# A nanobody against an SRPBCC domain-containing protein

The nanobody covered a patch of an SRPBCC domain-containing protein made up of a helical face with charged and polar side chains, a loop with exposed proline and valine, and a stretch of strand whose backbone was open to hydrogen bonding. All structures and outcomes described here were predicted by a model, and none was measured in an experiment.

Target sequence: MSRTVNVPLANLYKAVANEKSRSSWLPEVGLVVRKATAHKSMRVTWKDGKTSLEINFLPKGDAKSQVVVQHSKLPDAKAAAKMKTFWGKALDQLRKSLGG

Starting nanobody: EVQLVESGGGLVQPGGSLRLSCAASGRTFNTVAVGWYRQAPGKGRELVAGIKVSTGYRGYADSVKGRFTISRDNAKNTLYLQMNSLRPEDTAVYYCAFIISYSTSGEIEERIYWGQGTLVTVSS

Predicted complex (target, then binder):
């Protein structure tokens, strides 16, 4: 699941990586950021303690950037479809929080 | 090192109440979130309630909203879960968890620490 936003890469990264900023569009408790590398990537254990997120950040010019969320280790296709819908909504809220 | 000790579990009838406690010791500075999880027999561990330290946001599983209350006493470094209107489906081992941040040179690393668990049985 990916979204392109009309903000510089650093702004997008902060909105996802900074715990306080992230809470405005993803108010989930129990996420564990195993590693985040500035402006590049985050590896996260989901709140279920079993599934994983790989989040990548891509520059799309000076005023645009892209976030890509891969949610892995989901147990079946039904779970994958549910989470695809969830991430679609969550990333739309992220885009809205960034003004577009 | 972080050590977490849960207490307050036991056998209770449906409709009853229990209060769980989690005493934390060791290096708990830079705690970013605290919470209670549970694991019913044959099931995976699930988040029941949590607090984000930076915002004070409290999140609850839908199955416990309105019945359970998470709270924290910073002076005693203790996390609580007040469980009211208990149901048989709340039967599980309850675990306290602290998520602690280890940041270095602009990189983020968080780790979760678990207690040993306290058993809650709700049965008539």
């Amino acid at each position: 699941m990916s979204r392109t936003v009309n903000v510089p890469l650093a702004n997008l990264y902060k909105a996802v990586a900074n715990e306080k900023s992230r809470s405005s569009w993803l108010p989930e408790v129990g996420l564990v950021v195993r590693k985040a590398t500035a402006h590049k990537s985050m590896r996260v254990t989901w709140k279920d303690g079993k599934t994983s997120l790989e989040i990548n950040f891509l520059p799309k010019g000076d005023a645009k950037s892209q976030v890509v969320v891969q949610h892995s280790k989901l147990p079946d296709a039904k779970a994958a479809a549910k989470m695809k819908t969830f991430w679609g909504k969550a990333l739309d809220q992220l885009r809205k929080s960034l003004g577009g | 090192e972080v050590q977490l000790v849960e207490s307050g579990g036991g056998l209770v009838q449906p409709g009853g109440s229990l209060r769980l406690s989690c005493a934390a010791s060791g290096r708990t500075f830079n705690t970013v979130a605290v919470g209670w999880y549970r694991q019913a027999p044959g099931k995976g561990r699930e988040l029941v309630a949590g607090i984000k330290v930076s915002t004070g946001y409290r999140g609850y599983a839908d199955s416990v909203k309105g019945r359970f209350t998470i709270s924290r006493d910073n002076a005693k470094n203790t996390l609580y879960l007040q469980m009211n209107s208990l149901r048989p489906e709340d039967t599980a081992v309850y675990y306290c968890a602290f998520i602690i941040s280890y940041s270095t040179s602009g990189e983020i690393e968080e780790r979760i620490y678990w207690g040993q668990g306290t058993l809650v049985t709700v049965s008539s």

Residues are numbered sequentially along each chain, without an antibody numbering scheme.

In the starting design, the binder's CDR2 met the helix and loop. Its Lys52 formed a salt bridge with target Glu19, hydrogen-bonded to target Ser23 and the Glu28 backbone, and lay against target Val29. Binder Ser54 also hydrogen-bonded to Glu19, while binder Tyr57 rested on target Pro27 and Val29.

CDR3 followed the strand. Its Ile108 and Glu110 paired backbone to backbone with target Ala36 and Val33, respectively, and its Glu107 formed a salt bridge with target Lys35. Binder Ile99 covered target Gly30 and Val32, and binder Ile112 also touched that valine.

Each variant was made from the working design, meaning the best one up to that point, and compared with it. All changes were in the binder.

## CDR3 along the target strand

I99H/E109D was predicted to bind far worse than the starting design. The model could not place this variant reliably, so its new contacts were unknown. Histidine put a polar ring where isoleucine had covered target Gly30 and Val32, whereas binder Glu109 had only grazed target Val33 and Arg34. Lost nonpolar packing seemed the likelier cause, but the changes were not separated.

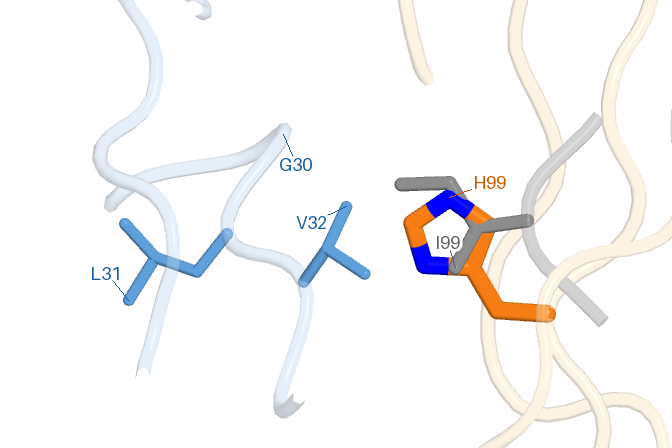
I99H is shown near target Gly30, Leu31 and Val32, with the old side chain in gray, the new one in orange and target residues in blue. Only one of the repeated predictions is pictured each time, with dashes for its possible hydrogen bonds; the text follows the consensus of the predictions, so the two can differ.

The calculation favored E107D, which became the working design. Shortening the side chain by one carbon kept its charge but exchanged the salt bridge with target Lys35 for a hydrogen bond to the backbone of target Ala38. Elsewhere, the backbone of binder Gly106 gained a hydrogen bond to target Tyr13, and binder Ser54 settled against target Lys20. A short side chain bonded to backbone may have anchored CDR3 better than a pairing of two long, flexible ones.

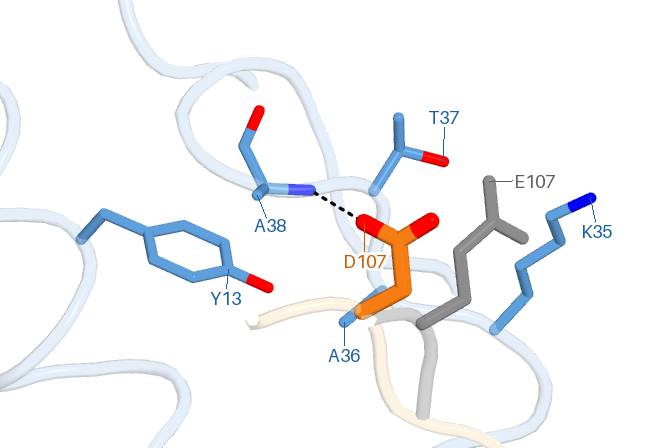
E107D is shown with target Tyr13, Lys35 and Ala38.

S105T/E110N was strongly disfavored by the calculation and was dropped. Binder Ser105 had only skimmed target Ala38, but binder Glu110 had held target Val33 through packing and hydrogen bonds. No dependable arrangement emerged for the variant. The shorter asparagine may have fallen short of Val33, although the added branch at position 105 could also have mattered.

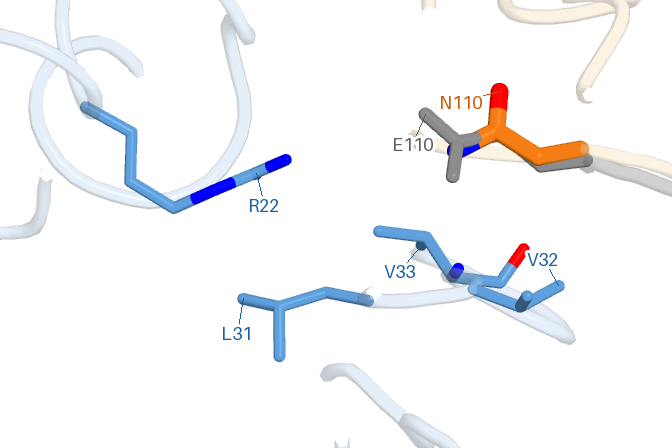
E110N is shown near target Arg22, Leu31, Val32 and Val33, with the variant laid onto the earlier design's pose.

## The helix and the adjoining loop

With K52Y/E110Q, the nanobody was predicted to bind far worse, and the working design stayed as it was. Binder Tyr52 kept the bond to the target Glu28 backbone and lay against Glu28 and Val29, but lacked lysine's links to target Glu19 and Ser23. Binder Gln110 kept its hold on target Val33 and added a hydrogen bond to Glu19. Binder Thr55 and Tyr57 gained contacts, while Ser54 lost its contacts with target Glu19 and Lys20, and Gly106 its bond to target Tyr13. The bulky ring may have shifted how the binder sat.

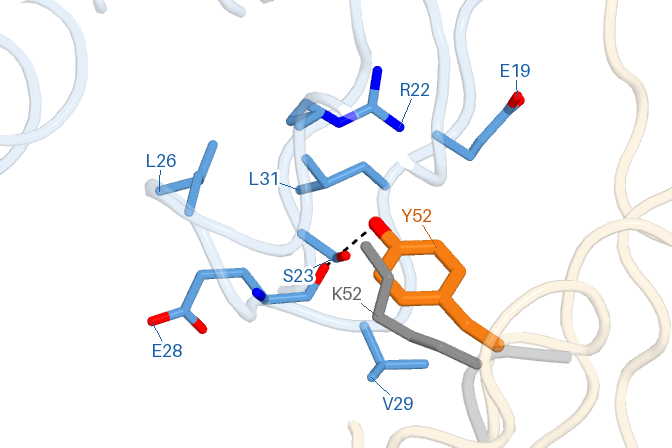
K52Y is shown among target Glu19, Ser23, Glu28 and Val29.

## CDR3 at the end of the strand

D107W alone was predicted to be very harmful and was not kept. Tryptophan leaned on target Lys35 but did not reproduce aspartate's bond to the target Ala38 backbone. Binder Gly106 switched its hydrogen bond from target Tyr13 to Ala38. A large nonpolar surface apparently could not replace the small polar anchor.

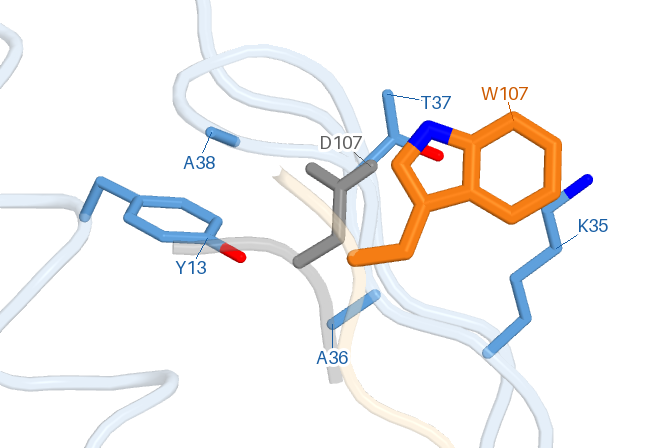
D107W is shown beside target Tyr13 and Lys35 through Ala38.

S105D/D107E, which restored the original glutamate, was disfavored by the calculation and set aside. The salt bridge with target Lys35 returned in place of the side-chain bond to target Ala38, and binder Asp105 found no lasting partner. Binder Gly106 again turned from target Tyr13 to Ala38, and binder Ile108 lost contact with target Ala17. This agreed with the earlier preference for aspartate and suggested that charge alone was not enough.

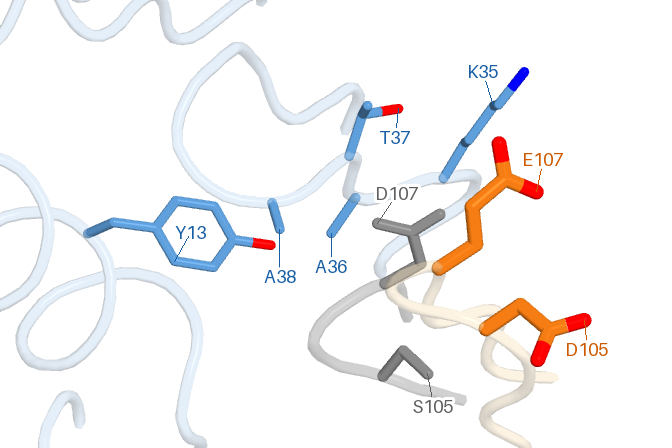
S105D/D107E is shown with target Tyr13, Lys35 and Ala38.

Removing the side chain with D107G gave a variant predicted to bind far worse, so aspartate stayed. Glycine only brushed target Ala36. The bond to target Ala38 disappeared, as did the contacts of binder Gly106 with target Tyr13 and binder Ile108 with target Ala17. Besides removing the anchor, a second consecutive glycine probably loosened the loop.

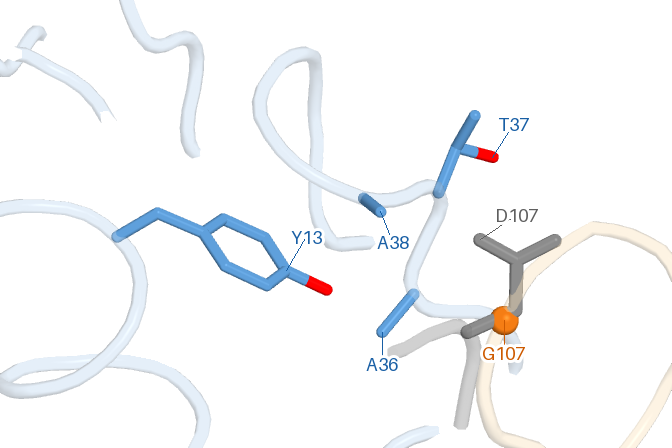
D107G is shown near target Tyr13, Ala36 and Ala38.

## Between the helix and the strand

The calculation strongly disfavored V32L/I108L, and neither change was kept. The binder's own Val32, in CDR1, had rested on target Glu19, while binder Ile108 had fitted against target Ala17 and Ala36 and paired with the Ala36 backbone. The variant's position on the target was uncertain. Both changes preserved hydrophobic character, which suggested that shape mattered at one or both sites.

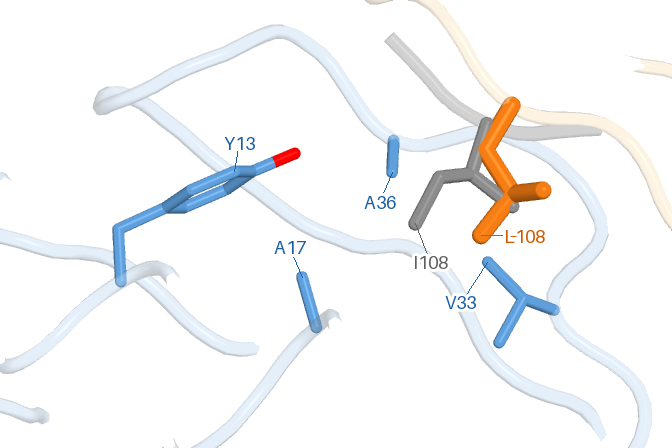
I108L is shown among target Tyr13, Ala17, Val33 and Ala36.

E109V/E110Q was predicted to bind better and joined E107D in the working design. Binder Val109, like the glutamate before it, made only glancing contact with the strand. Binder Gln110 retained the interactions with target Val33 and added a hydrogen bond to target Glu19. An amide can donate such a bond where a second carboxylate would repel, a plausible reason for the gain, though both changes removed negative charge.

Nearby, binder Lys52 lost its contacts with target Glu28 and Val29, binder Ser54 went from hydrogen bonding with Glu19 to resting against it, and binder Asp107 met target Lys35. In hindsight, tyrosine was the likelier problem in K52Y/E110Q.

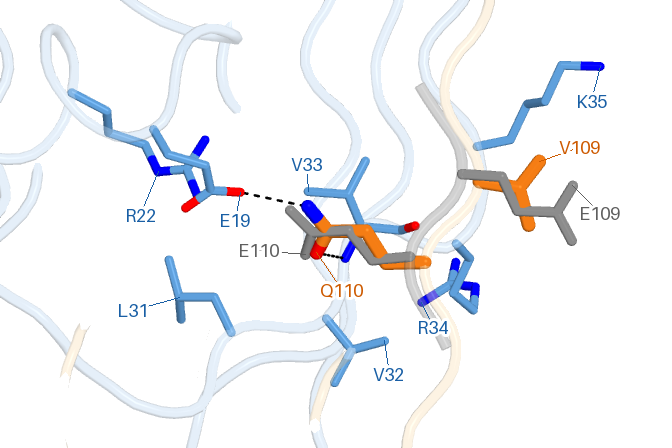
E109V/E110Q is shown with target Glu19, Val33, Arg34 and Lys35.

## CDR2 over the target loop

K52L/T55S was predicted to be helpful, and both changes were carried forward. Binder Lys52 had formed a salt bridge with target Glu19, but also sat near the like charge of target Arg22. Leucine instead nestled against target Pro27, Glu28 and Val29. Binder position 55 stayed peripheral, keeping a faint contact with target Ser23 and losing one with Lys20. Better loop packing and relief of repulsion may have outweighed the lost salt bridge, although leucine was not tested alone.

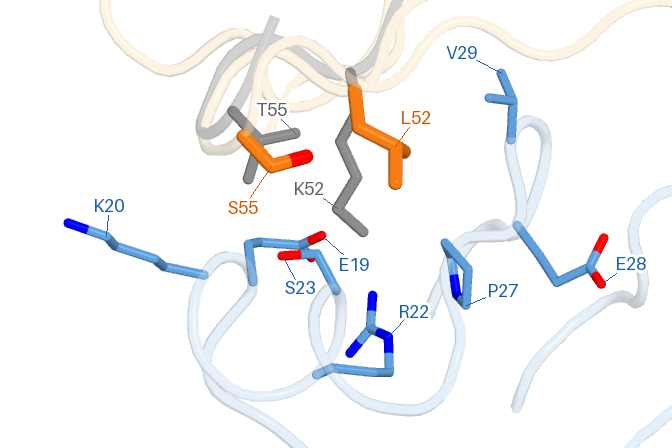
K52L/T55S is shown with target Glu19, Arg22, Ser23 and Pro27 through Val29.

## CDR3 from one end of the strand to the other

D107M/R111Y was predicted to bind worse and was dropped. In the working design, binder Asp107 now combined its bond to target Ala38 with packing and a salt bridge at target Lys35. Methionine kept only the packing, although binder Gly106 gained a backbone bond to Ala38. Binder position 111 hardly reached target Val32 with either side chain, making the loss of aspartate's polar contacts the more likely explanation.

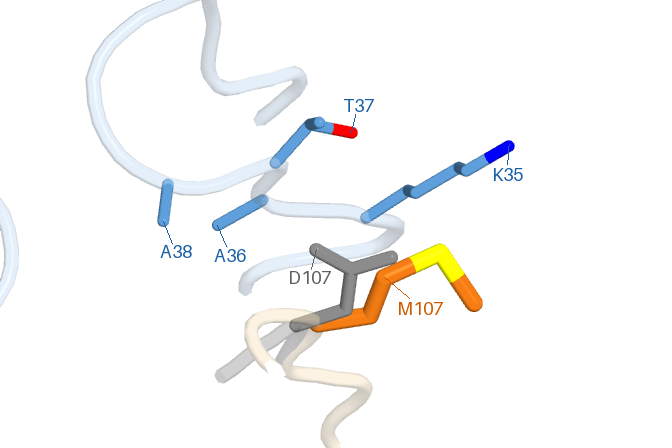
D107M is shown beside target Lys35 through Ala38.

I99T/Q110Y was heavily disfavored by the calculation and went no further. The model found no trustworthy placement for it. Threonine offered less nonpolar surface to target Gly30 and Val32, and tyrosine put a large ring where glutamine had linked target Glu19 and Val33. Either could have disrupted the fit.

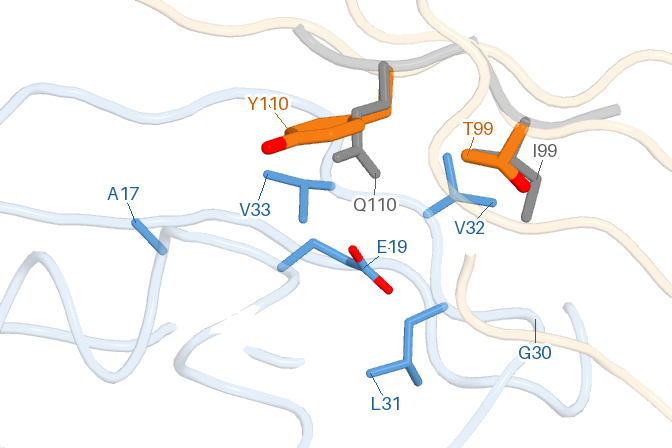
I99T/Q110Y is shown with target Glu19, Gly30, Val32 and Val33.

The related pair I99S/Q110F was also predicted to bind far worse and was discarded. Its contacts could not be assigned with confidence. Serine retained even less of the surface that had covered target Gly30 and Val32, and a phenylalanine side chain could not supply glutamine's hydrogen bonds. The share owed to each change remained unknown.

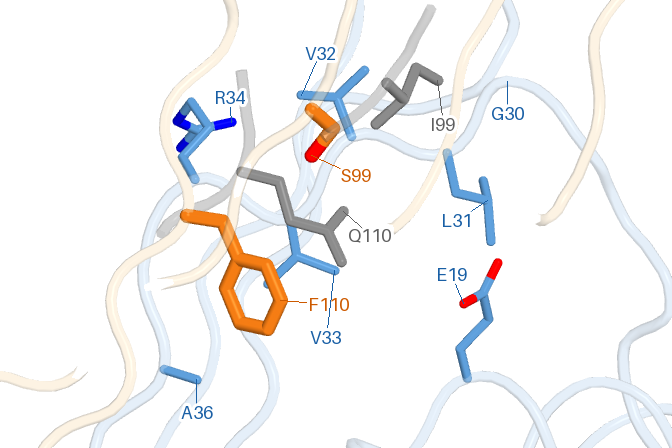
I99S/Q110F is shown near target Glu19 and Gly30 through Arg34.

G106V/Q110F was predicted to be very harmful, leaving the working design unchanged. Binder Ile99 was intact here, yet the model again failed to settle on a binding arrangement. Losing glutamine's link between target Glu19 and Val33 may have been enough. However, binder Gly106, which lightly touched target Tyr13 and Ala38, may also have allowed a backbone turn that valine could not adopt.

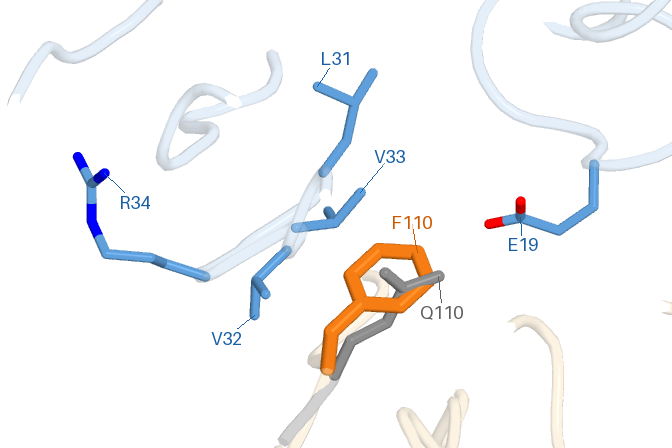
Q110F is shown near target Glu19 and Val33, with the variant laid onto the earlier design's pose.

## The loop's nonpolar surface

The calculation strongly disfavored Y57I/I99L, and it was not kept. Binder Tyr57 had covered target Pro27 and Val29 and hydrogen-bonded to the Pro27 backbone. Isoleucine had neither its ring nor its hydroxyl, while leucine at binder position 99 altered the branching next to target Gly30 and Val32. Without a reliable model of the complex, contacts could not show which mattered more.

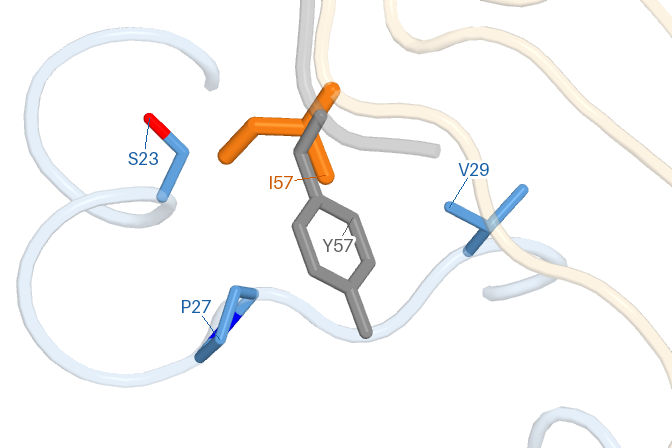
Y57I is shown with target Ser23, Pro27 and Val29.

## CDR2 and the end of the strand

With L52I/D107A, the nanobody was predicted to bind worse, so both changes were dropped. Binder Ile52 touched target Glu19 and Val29 but gave up leucine's contacts with Pro27 and Glu28. Binder Ala107 still met target Lys35, without the salt bridge or the bond to target Ala38. New contacts from binder Ser55 to target Lys20 and Ser23 apparently did not compensate.

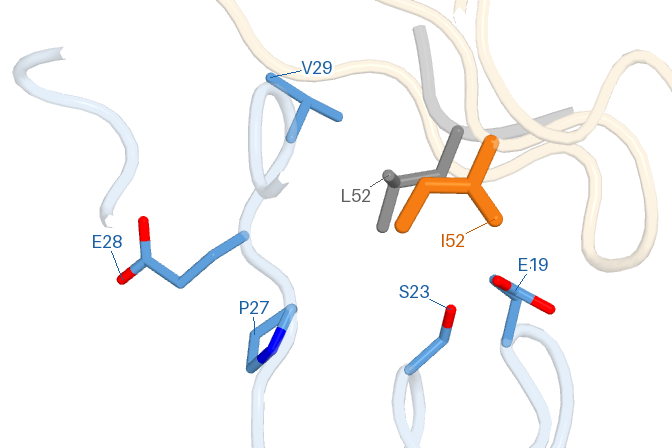
L52I is shown among target Glu19, Pro27, Glu28 and Val29.

S55N/D107Q was predicted to be harmful and was set aside. Binder Asn55 gained a hydrogen bond to target Ser23, but binder Gln107 merely skirted target Lys35, Ala36 and Thr37. Losing aspartate's salt bridge and backbone anchor probably cost more than the new bond returned.

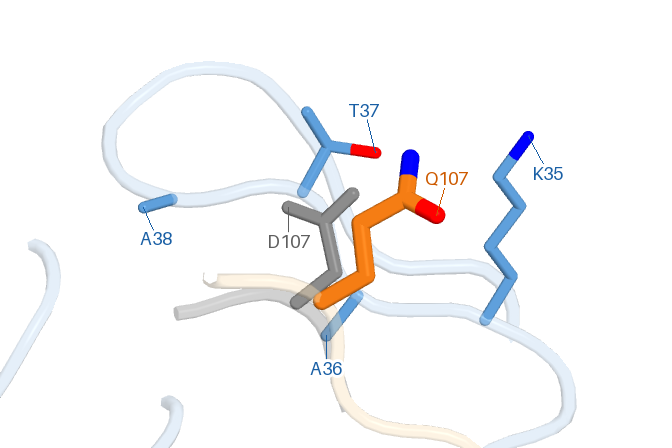
D107Q is shown beside target Lys35 through Ala38.

## The interface as a whole

The best design carried K52L/T55S/E107D/E109V/E110Q. It was predicted to bind far better than the starting nanobody, and its interface was modelled with confidence.

Final nanobody: EVQLVESGGGLVQPGGSLRLSCAASGRTFNTVAVGWYRQAPGKGRELVAGILVSSGYRGYADSVKGRFTISRDNAKNTLYLQMNSLRPEDTAVYYCAFIISYSTSGDIVQRIYWGQGTLVTVSS

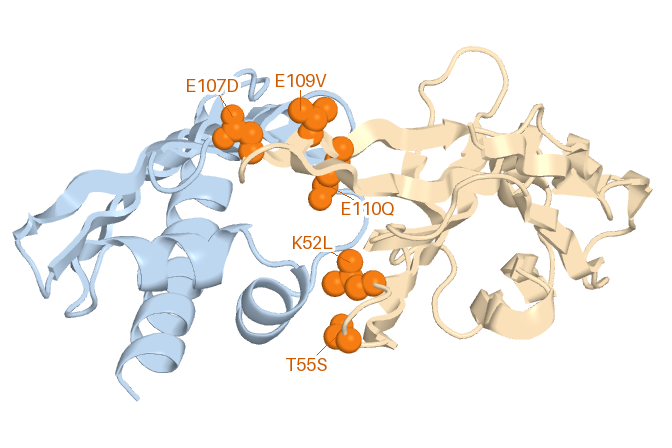
The whole final complex is shown with the target in pale blue, the binder in pale orange and the side chains that differ from the start as orange spheres.

Along the strand, the predictions favored backbone pairing through binder positions 108 and 110, supported by polar side chains of suitable length. Aspartate at 107 reached both target Lys35 and the Ala38 backbone, and glutamine at 110 linked target Glu19 to Val33. Over the loop and the start of the strand, they favored nonpolar cover: binder Leu52, Tyr57 and framework Leu47 around target Val29, and binder Ile99 and Ile112 on target Val32. Binder Val32 and Ser54 rested on the helix, while Ser55 and Val109 were kept without evidence of a benefit of their own.

The clearest thing to avoid was replacing binder Asp107, since glutamate, tryptophan and glycine were each less favored in direct comparisons. Variants with an aromatic residue or asparagine at 110, tyrosine or isoleucine at 52, isoleucine at 57, leucine at 108, or any tested replacement of Ile99 were also disfavored, although each carried a second change that may have shared the blame.